Changing a nanobody against the mannitol-specific phosphotransferase enzyme IIA component

The starting design is a 118-residue nanobody (VHH) that sets all three CDR loops against helices and loops of its target, the bacterial mannitol-specific phosphotransferase enzyme IIA component. The structures, and whether a change strengthens, weakens or preserves binding, are computed rather than measured.

Target sequence: MENIRIGLSSVSKEDAIRMAGQILVDSGYAGVEYIDAMLQREADLSTYIGNGTAIPHGVSEAKKAIIKTGICILQFPDGIDYGDEKVYLMIGIAGVGNEHLLILSNLAEILEDESKVLDLRTTTDIDFVYKQFTNQ

Starting binder sequence: QVQLVESGGGMVQPGGSLRLSCAASGFDIILAHMSWVRRAPGKGPEWVSTIRQLKGSTNYADSVKGRFTISRDNAKNTLYLQMNSLKPEDTALYYCAAGGGSTKPSHWGQGTQVTVSS

Computed backbone of the complex, before any changes:
């Protein structure tokens, strides 16, 4: 629940990624150096995955900064600029070892459903968001 | 840094098979639209196949449908193109390409040559 932030005011892409990274750090999932790794990864190749959604995370070389597996969810109802795209839903990821790919696969099932993403990016109900990412 | 390195090209007779590989680094290929694009001698780029980010839906150019198969190994971070029933018109330099959330590729490998001739 504390890793979910809804109704956020729009900020720059970089500030949004810093917010996501700081939540991962504050929750004990990663060390502070993971934040810069997330920024570098986004600069190398965007983590935008369609349907107004991005999934910032660090490059594989940043694995040593990850303490344990976790995610955070940020909702920007008015969108943030991602180049030619807008992002309304940002999921920050810290995944140890093989859990990284497992997280991405599970998120794909949720995030490729356009109607589900539309509901997630417009809701004011934090429990609804929690249920979608915890399998109810 | 994003890098894409193709391999597996070579010379083969008509009707033969080849499997191309593309080793990716600097990103997870599950998060990208991954494509094969080819450039025949004296011709512009021709899209061959794409495997979409995440669940990995595949799509093919009509000219290769049924003969070529795109696939990926997310754990090895490697993209593949299995090419069967090769024809002389498949002769080209084959590139691996990656696009983030955009379907338009932003990163390209150096290519691997495929030559189909008797």
């Amino acid at each position: 629940m504390e890793n979910i932030r809804i109704g956020l005011s729009s900020v720059s892409k970089e500030d949004a990624i810093r917010m996501a990274g700081q939540i991962l750090v504050d929750s004990g999932y990663a060390g502070v150096e993971y934040i810069d790794a997330m920024l570098q990864r986004e600069a190398d190749l965007s983590t935008y995955i369609g349907n107004g959604t991005a999934i910032p995370h660090g490059v594989s070389e940043a694995k040593k900064a990850i303490i344990k597996t976790g995610i955070c969810i940020l909702q920007f109802p008015d969108g943030i600029d991602y180049g030619d795209e807008k992002v309304y839903l940002m999921i920050g990821i810290a995944g140890v070892g093989n859990e990284h790919l497992l997280i991405l696969s599970n998120l794909a099932e949720i995030l490729e459903d356009e109607s589900k993403v539309l509901d997630l990016r417009t809701t004011t109900d934090i429990d609804f968001v929690y249920k979608q990412f915890t399998n109810q | 840094q994003v890098q894409l390195v193709e391999s597996g090209g070579g010379m083969v007779q008509p009707g033969g098979s080849l499997r191309l590989s593309c080793a990716a680094s600097g990103f997870d290929i599950i998060l990208a639209h991954m494509s094969w694009v080819r450039r025949a001698p004296g011709k512009g780029p021709e899209w061959v196949s794409t495997i979409r980010q995440l669940k990995g839906s595949t799509n093919y150019a009509d000219s290769v449908k049924g003969r070529f198969t795109i696939s990926r190994d997310n754990a090895k971070n490697t993209l593949y193109l299995q090419m069967n029933s090769l024809k002389p018109e498949d002769t080209a330099l084959y590139y691996c390409a990656a696009g983030g959330g955009s379907t338009k590729p932003s990163h390209w490998g150096q290519g691997t040559q495929v030559t189909v001739s008797s």

Numbering runs sequentially along each chain, without an antibody scheme. In CDR1, Phe27 rests on target Leu45, Asp28 hydrogen-bonds to target His100, Ile30 meets target Leu104, and Leu31 touches target Ile55 and Leu104. In CDR2, Gln53, Leu54 and Lys55 cover target Ile49, Ala108 and Glu112. In CDR3, Gly101 shares a backbone-to-backbone hydrogen bond with target Tyr48. Framework residues Val2 and Asn74 touch target Asp44 and Leu101, respectively. Each design below alters the best binder so far, the incumbent, and is compared with it.

Design 1. A quick check on p.Lys55Arg: is the prediction a gain, a loss or a wash?

Result: A wash. Like lysine, arginine at this CDR2 position lies against target Glu112 and hydrogen-bonds to it through the binder backbone. It adds a salt bridge to that glutamate, but with no evident benefit, so Lys55 stays.

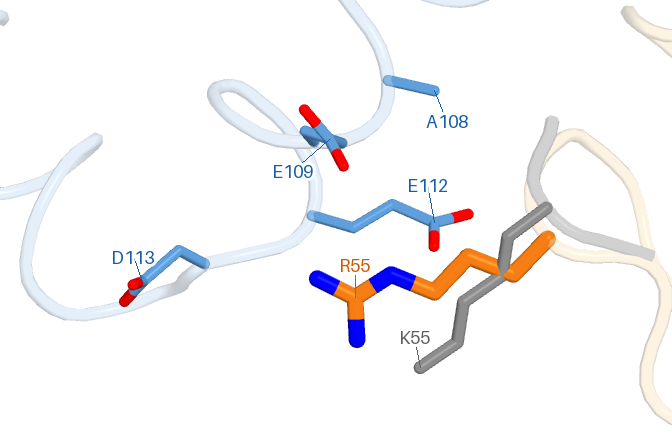
The p.Lys55Arg change near target Ala108, Glu109, Glu112 and Asp113, with the old side chain gray, the new one orange and target residues blue. Here and below, any dashes link polar atoms that lie close in one sampled model; the discussion ignores those that don't recur across predictions.

Design 2. What is the predicted net effect on binding when the incumbent takes p.Leu31Ile?

Result: No net effect. Isoleucine touches the same target residues, Ile55 and Leu104. This CDR1 site appears to tolerate different branching in an aliphatic side chain of the same size. Leu31 is kept.

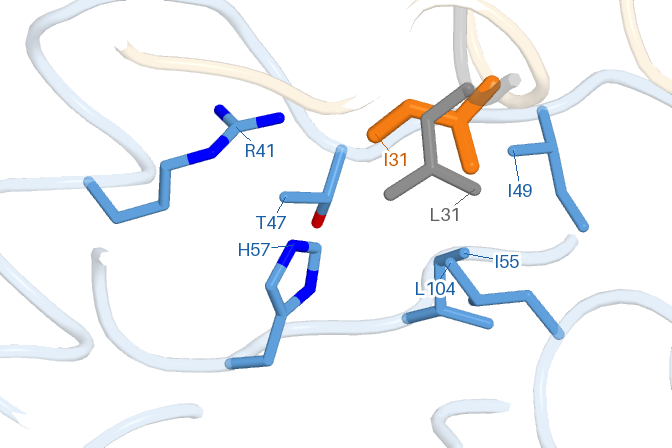
The p.Leu31Ile change among target Ile49, Ile55, His57 and Leu104.

Design 3. How is modelled binding affected by p.Gly26Leu, p.Leu31Asp, p.Leu54Ile and p.Gly101Asp together?

Result: Negatively. In CDR1, Leu26 only grazes the target, as glycine does, while Asp31 trades hydrophobic contact with target Ile55 and Leu104 for hydrogen bonds to target His57 and His100. In CDR2, Ile54 leaves target Glu112 and picks up target Ile55 and Leu104. In CDR3, Asp101 loses the backbone bond to target Tyr48.

Binder Lys55 also loses its bond to target Glu112. Placing a charge beside hydrophobic residues may be costly, but no one change can be blamed. The incumbent stands.

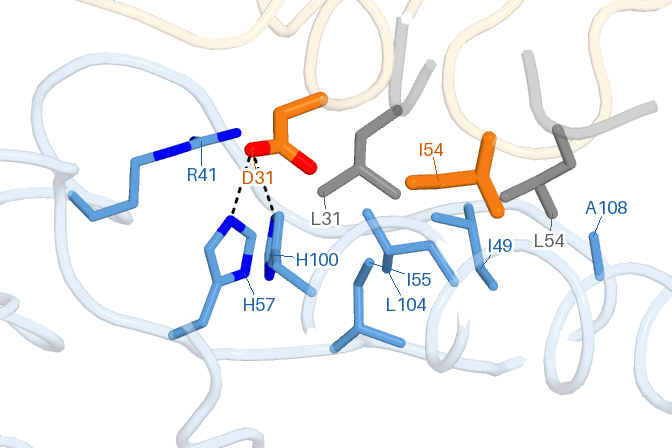
The p.Leu31Asp and p.Leu54Ile changes with target Ile49, Ile55, His57, His100, Leu104 and Ala108.

Design 4. Which label fits the prediction for p.Phe27Leu: beneficial, detrimental or neutral?

Result: Detrimental. Leucine still reaches target Leu45 from CDR1, but binder Val2, Ile30 and Gly101 lose their respective contacts with target Asp44, Leu104 and Tyr48. The larger phenyl ring may help seat the whole binder, and it is retained.

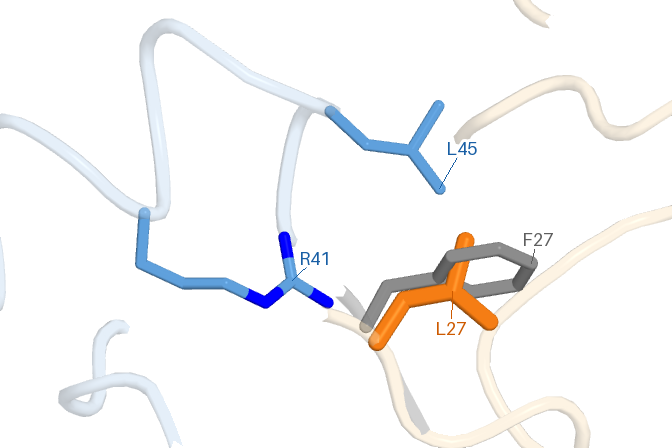
The p.Phe27Leu change beside target Arg41 and Leu45.

Design 5. Is p.Phe27Trp a computed gain, loss or wash?

Result: A loss. Tryptophan keeps the contact with target Leu45, and binder Gln53 even gains a hydrogen bond to the backbone of target Ile49. The contacts do not explain the decline. Phe27 stays.

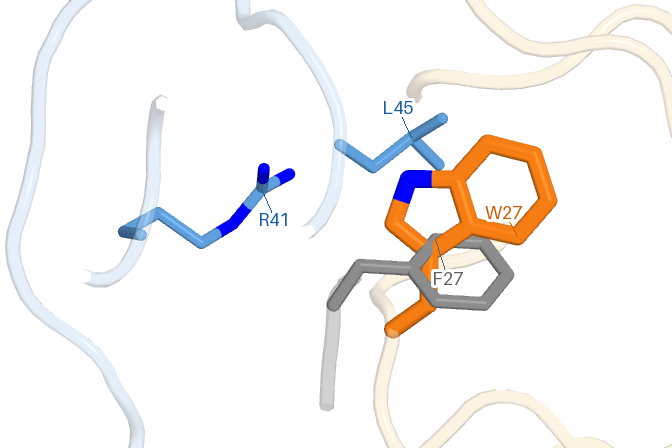
The p.Phe27Trp change beside target Arg41 and Leu45.

Design 6. What net effect on binding is expected from p.Gln53Asn?

Result: A net gain. Glutamine at this CDR2 position leans on target Ile49, whereas asparagine hydrogen-bonds to that residue's backbone. Binder Leu31 now reaches target Ile49 too. Shorter by one methylene, asparagine plausibly presents its amide at a better distance, with less flexibility to lose. This design becomes the incumbent.

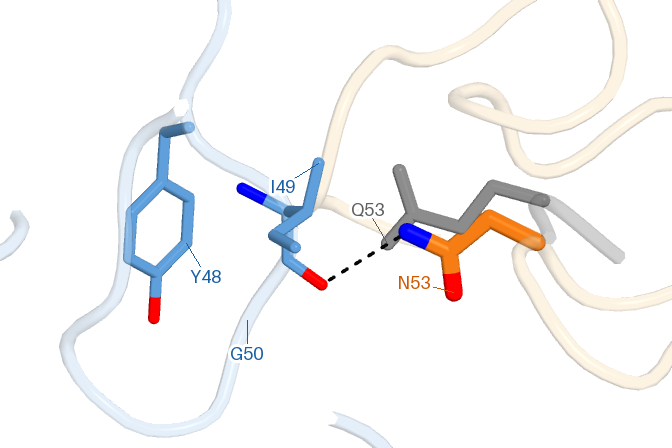
The p.Gln53Asn change next to target Tyr48, Ile49 and Gly50.

Design 7. How does predicted binding respond to p.Lys55Gly?

Result: Negatively. The hydrogen bond from the binder backbone to target Glu112 survives, but lysine's packing against target Glu109 and Glu112 disappears. A long side chain seems useful beside these acidic helix residues, and glycine may also loosen CDR2. Lys55 remains.

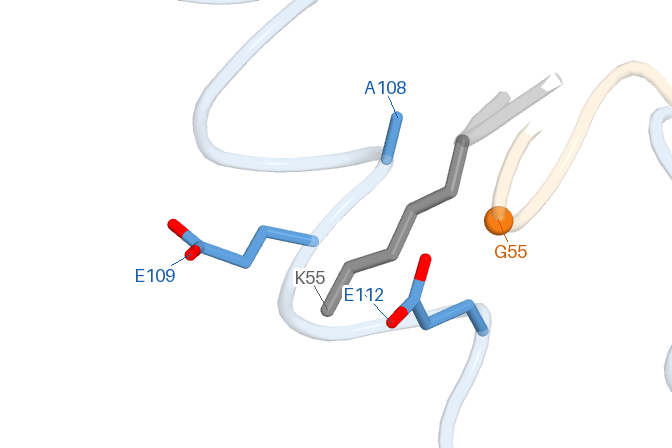
The p.Lys55Gly change near target Ala108, Glu109 and Glu112.

Design 8. Is p.Leu31Ser predicted to be beneficial, detrimental or neutral?

Result: Detrimental. Leucine nestles against target Ile49, Ile55 and Leu104, while serine hardly reaches the surface. It is probably too small and polar to cover this hydrophobic patch, and the change is dropped.

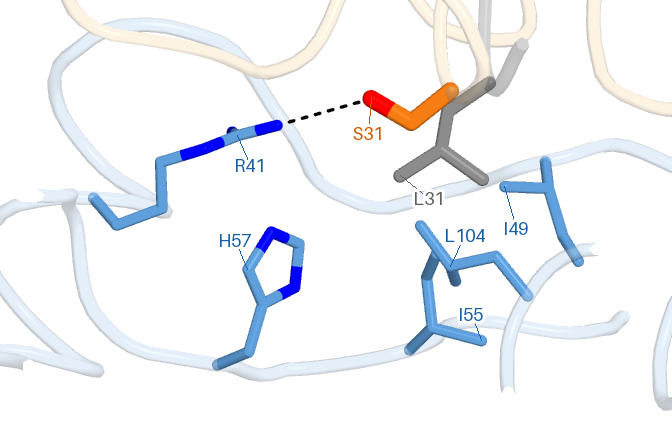
The p.Leu31Ser change among target Arg41, Ile49, Ile55 and Leu104.

Design 9. Gain, loss or wash: what is the prediction for p.Gly100Ser?

Result: A gain. Glycine at this CDR3 position only brushes target Leu45 and Tyr48, whereas serine settles against target Ser46. A small side chain may fill spare room there or steady the binder loop. The new incumbent carries Asn53 and Ser100.

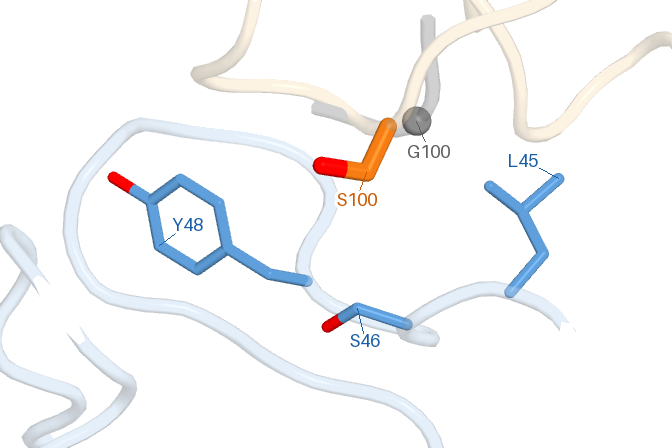
The p.Gly100Ser change beside target Leu45, Ser46 and Tyr48.

Design 10. What is the computed net effect on binding of giving this incumbent p.Lys55Arg?

Result: No net effect. Arginine remains against target Glu112, but lacks the backbone hydrogen bond that lysine makes and forms no salt bridge this time. The two long, basic residues again look interchangeable, and the incumbent is unchanged.

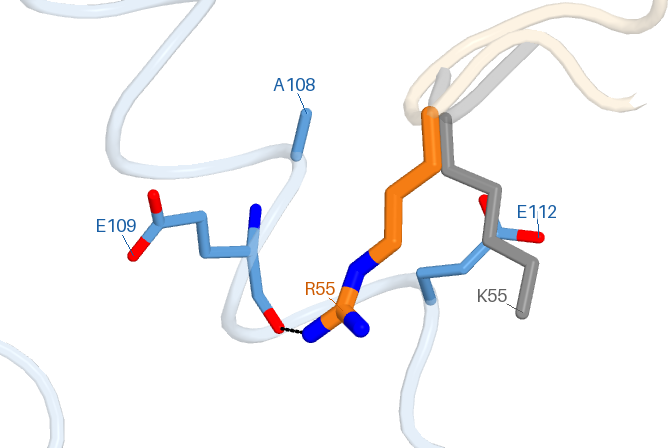
The p.Lys55Arg change with target Ala108, Glu109 and Glu112.

Design 11. How is predicted binding affected by p.Phe27Trp, now that the binder has Asn53 and Ser100?

Result: Negatively, and by a large margin. Either ring rests on target Leu45, so the contacts offer no explanation. The bulkier indole may fit this site less well than a phenyl ring. Phe27 is kept.

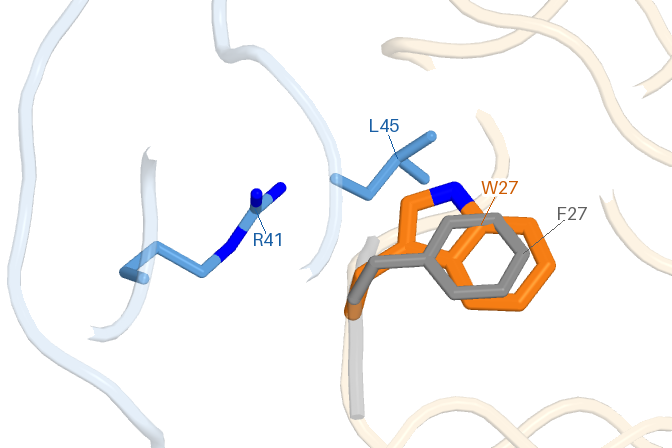
The p.Phe27Trp change with target Arg41 and Leu45.

Design 12. Which label suits the modelled effect of p.Asn53His: beneficial, detrimental or neutral?

Result: Detrimental. Histidine touches target Ile49 without the hydrogen bond to its backbone, and binder Leu31 and Leu54 both lose contact with that isoleucine. This suggests that the compact amide of Asn53, which stays, both supplies a bond and lets the leucines approach.

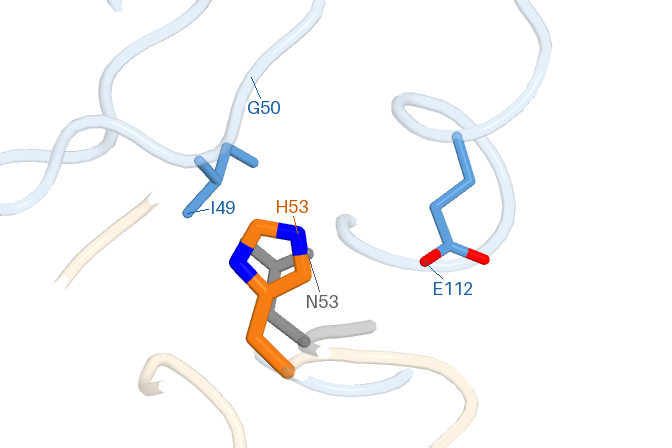
The p.Asn53His change near target Ile49, Gly50 and Glu112.

Design 13. A quick check on p.Leu54Tyr: predicted gain, loss or wash?

Result: A loss. Tyrosine keeps this CDR2 leucine's contacts with target Ile49 and Ala108, adds target Leu104 and Glu112, and hydrogen-bonds to the backbone of that Leu104. These additions do not account for a loss, though a large, rigid ring may be awkward against the helix. Leu54 remains.

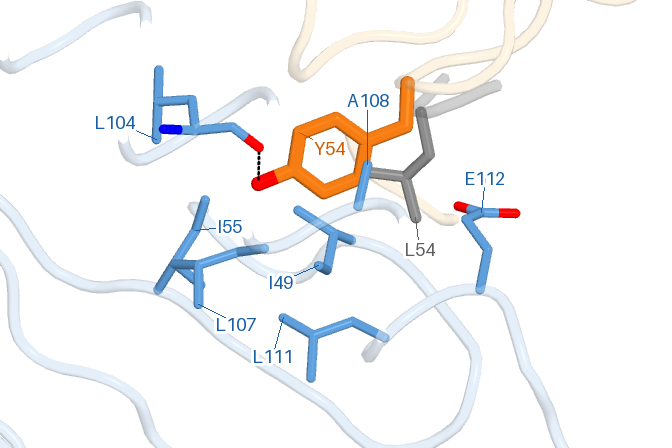
The p.Leu54Tyr change among target Ile49, Leu104, Ala108 and Glu112.

Design 14. What net effect on binding is predicted for the p.Leu31Tyr variant?

Result: A net loss. Tyrosine holds on to target Ile55 and Leu104, reaches target His57 and hydrogen-bonds to target His100, but gives up target Ile49. Binder Asp28 slips off target Leu104, while binder Ile30 and Lys55 gain contacts. A medium aliphatic side chain seems to match this patch better than a large ring with a polar tip, so Leu31 stays.

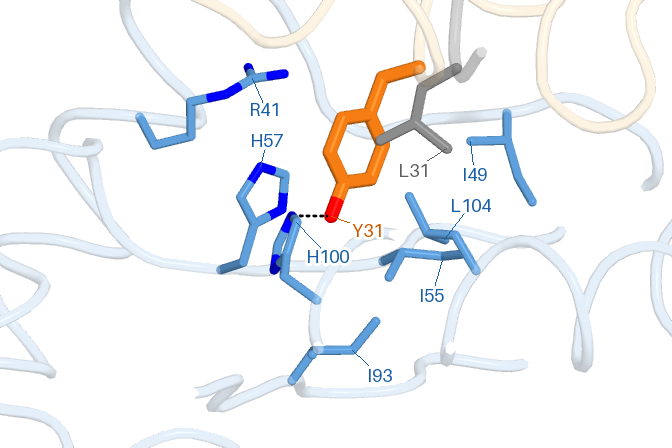
The p.Leu31Tyr change among target Ile49, Ile55, His57, His100 and Leu104.

Design 15. How is computed binding affected by p.Ser102Gly?

Result: It isn't, really. Serine in CDR3 lies against target Glu85, while glycine only skims that residue and target Tyr48. The serine contact appears to contribute little. The incumbent stands.

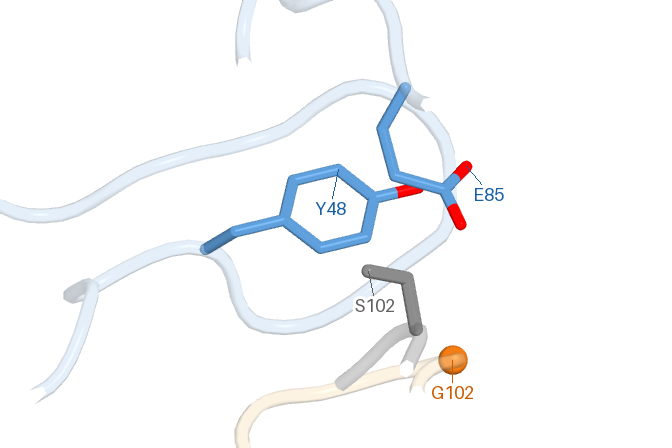
The p.Ser102Gly change near target Tyr48 and Glu85.

Design 16. Beneficial, detrimental or neutral: what is expected of p.Gly101Ala?

Result: Neutral. Alanine preserves the CDR3 backbone bond to target Tyr48 and adds packing against target Tyr48 and Ile49. There is apparently room for a methyl group, but it brings no clear advantage here, and Gly101 is kept.

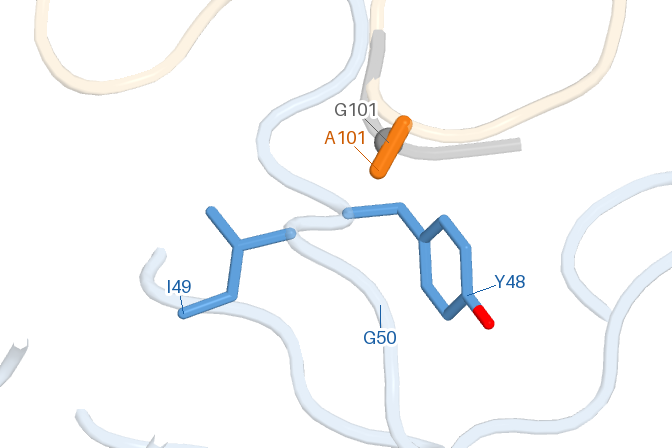
The p.Gly101Ala change beside target Tyr48, Ile49 and Gly50.

Design 17. Do p.Phe27Trp, p.Leu31Asp, p.Ser100Thr and p.Ser102Asp add up to a predicted gain, loss or wash?

Result: A large loss. In CDR1, Trp27 still meets target Leu45, while Asp31 exchanges the hydrophobic patch for a salt bridge with target Arg41 and a hydrogen bond to target His57. In CDR3, Thr100 touches target Leu45 as well as Ser46, Asp102 brings a negative charge close to target Glu85, and Gly101 loses its bond to target Tyr48.

Tryptophan is already unfavorable alone, and charge repulsion and lost hydrophobic packing may add to the cost, but their shares cannot be separated. None of these changes is carried forward.

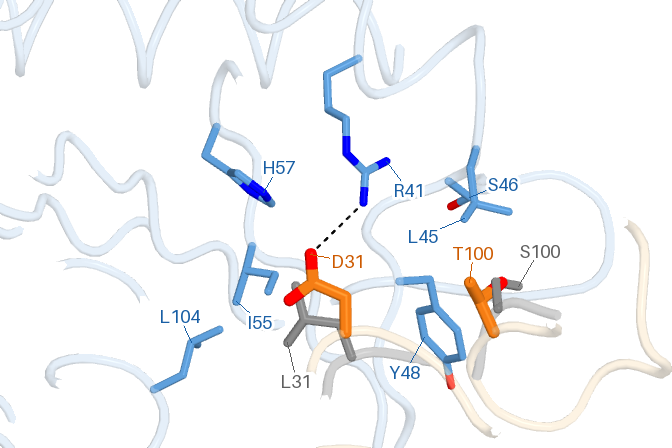
The p.Leu31Asp and p.Ser100Thr changes with target Arg41, Leu45, Ser46, Ile55, His57 and Leu104.

Design 18. What is the predicted net effect on binding of combining p.Lys55Arg, p.Gly99Ala, p.Gly101Ala and p.Ser102Gly?

Result: A net gain. In CDR2, Arg55 stays against target Glu112, with a salt bridge in place of the backbone hydrogen bond. In CDR3, Ala99 only grazes target Leu45, as glycine does. Binder Ala101 swaps its backbone bond for packing against target Tyr48 and Ile49, and binder Gly102 keeps only faint contact with target Glu85.

Three of these changes are neutral alone and p.Gly99Ala is untested alone, so the credit belongs to the set. It is carried forward whole.

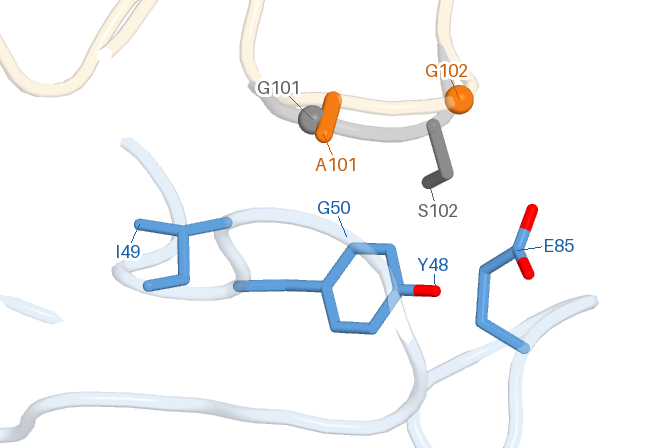
The p.Gly101Ala and p.Ser102Gly changes with target Tyr48, Ile49, Gly50 and Glu85.

Design 18 is the best overall. It carries p.Gln53Asn, p.Lys55Arg, p.Gly99Ala, p.Gly100Ser, p.Gly101Ala and p.Ser102Gly, and is predicted to bind far better than the starting design, with a confidently modelled interface.

Final binder sequence: QVQLVESGGGMVQPGGSLRLSCAASGFDIILAHMSWVRRAPGKGPEWVSTIRNLRGSTNYADSVKGRFTISRDNAKNTLYLQMNSLKPEDTALYYCAAASAGTKPSHWGQGTQVTVSS

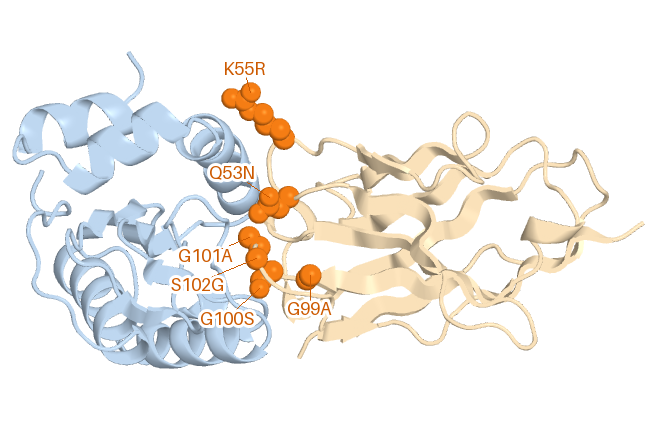
The whole final complex, with the target pale blue, the binder pale orange and side chains that differ from the start as orange spheres.

The predictions favor a binder that covers the target's hydrophobic Ile49, Ile55, Leu104 and Ala108 with medium aliphatic side chains: leucine at binder position 31, where isoleucine does about as well, and leucine at 54. They prefer phenylalanine at 27 against target Leu45, and asparagine at 53 to bond with the backbone of target Ile49. Position 55 suits a long, basic side chain beside target Glu112.

In CDR3 they favor small residues, with Ser100 against target Ser46, and Ala99, Ala101 and Gly102 as a set with Arg55. Binder Val2, Asp28, Ile30, Asn74 and His107 complete the interface, though their preferences are untested.

The predictions argue against leucine or tryptophan at binder position 27, serine or tyrosine at 31, histidine at 53, tyrosine at 54 and glycine at 55. Aspartate at 31, 101 or 102 is suspect, although it appears only in losing combinations. On this surface, a side chain of fitting size and character tends to fare better than a bigger one that simply touches more.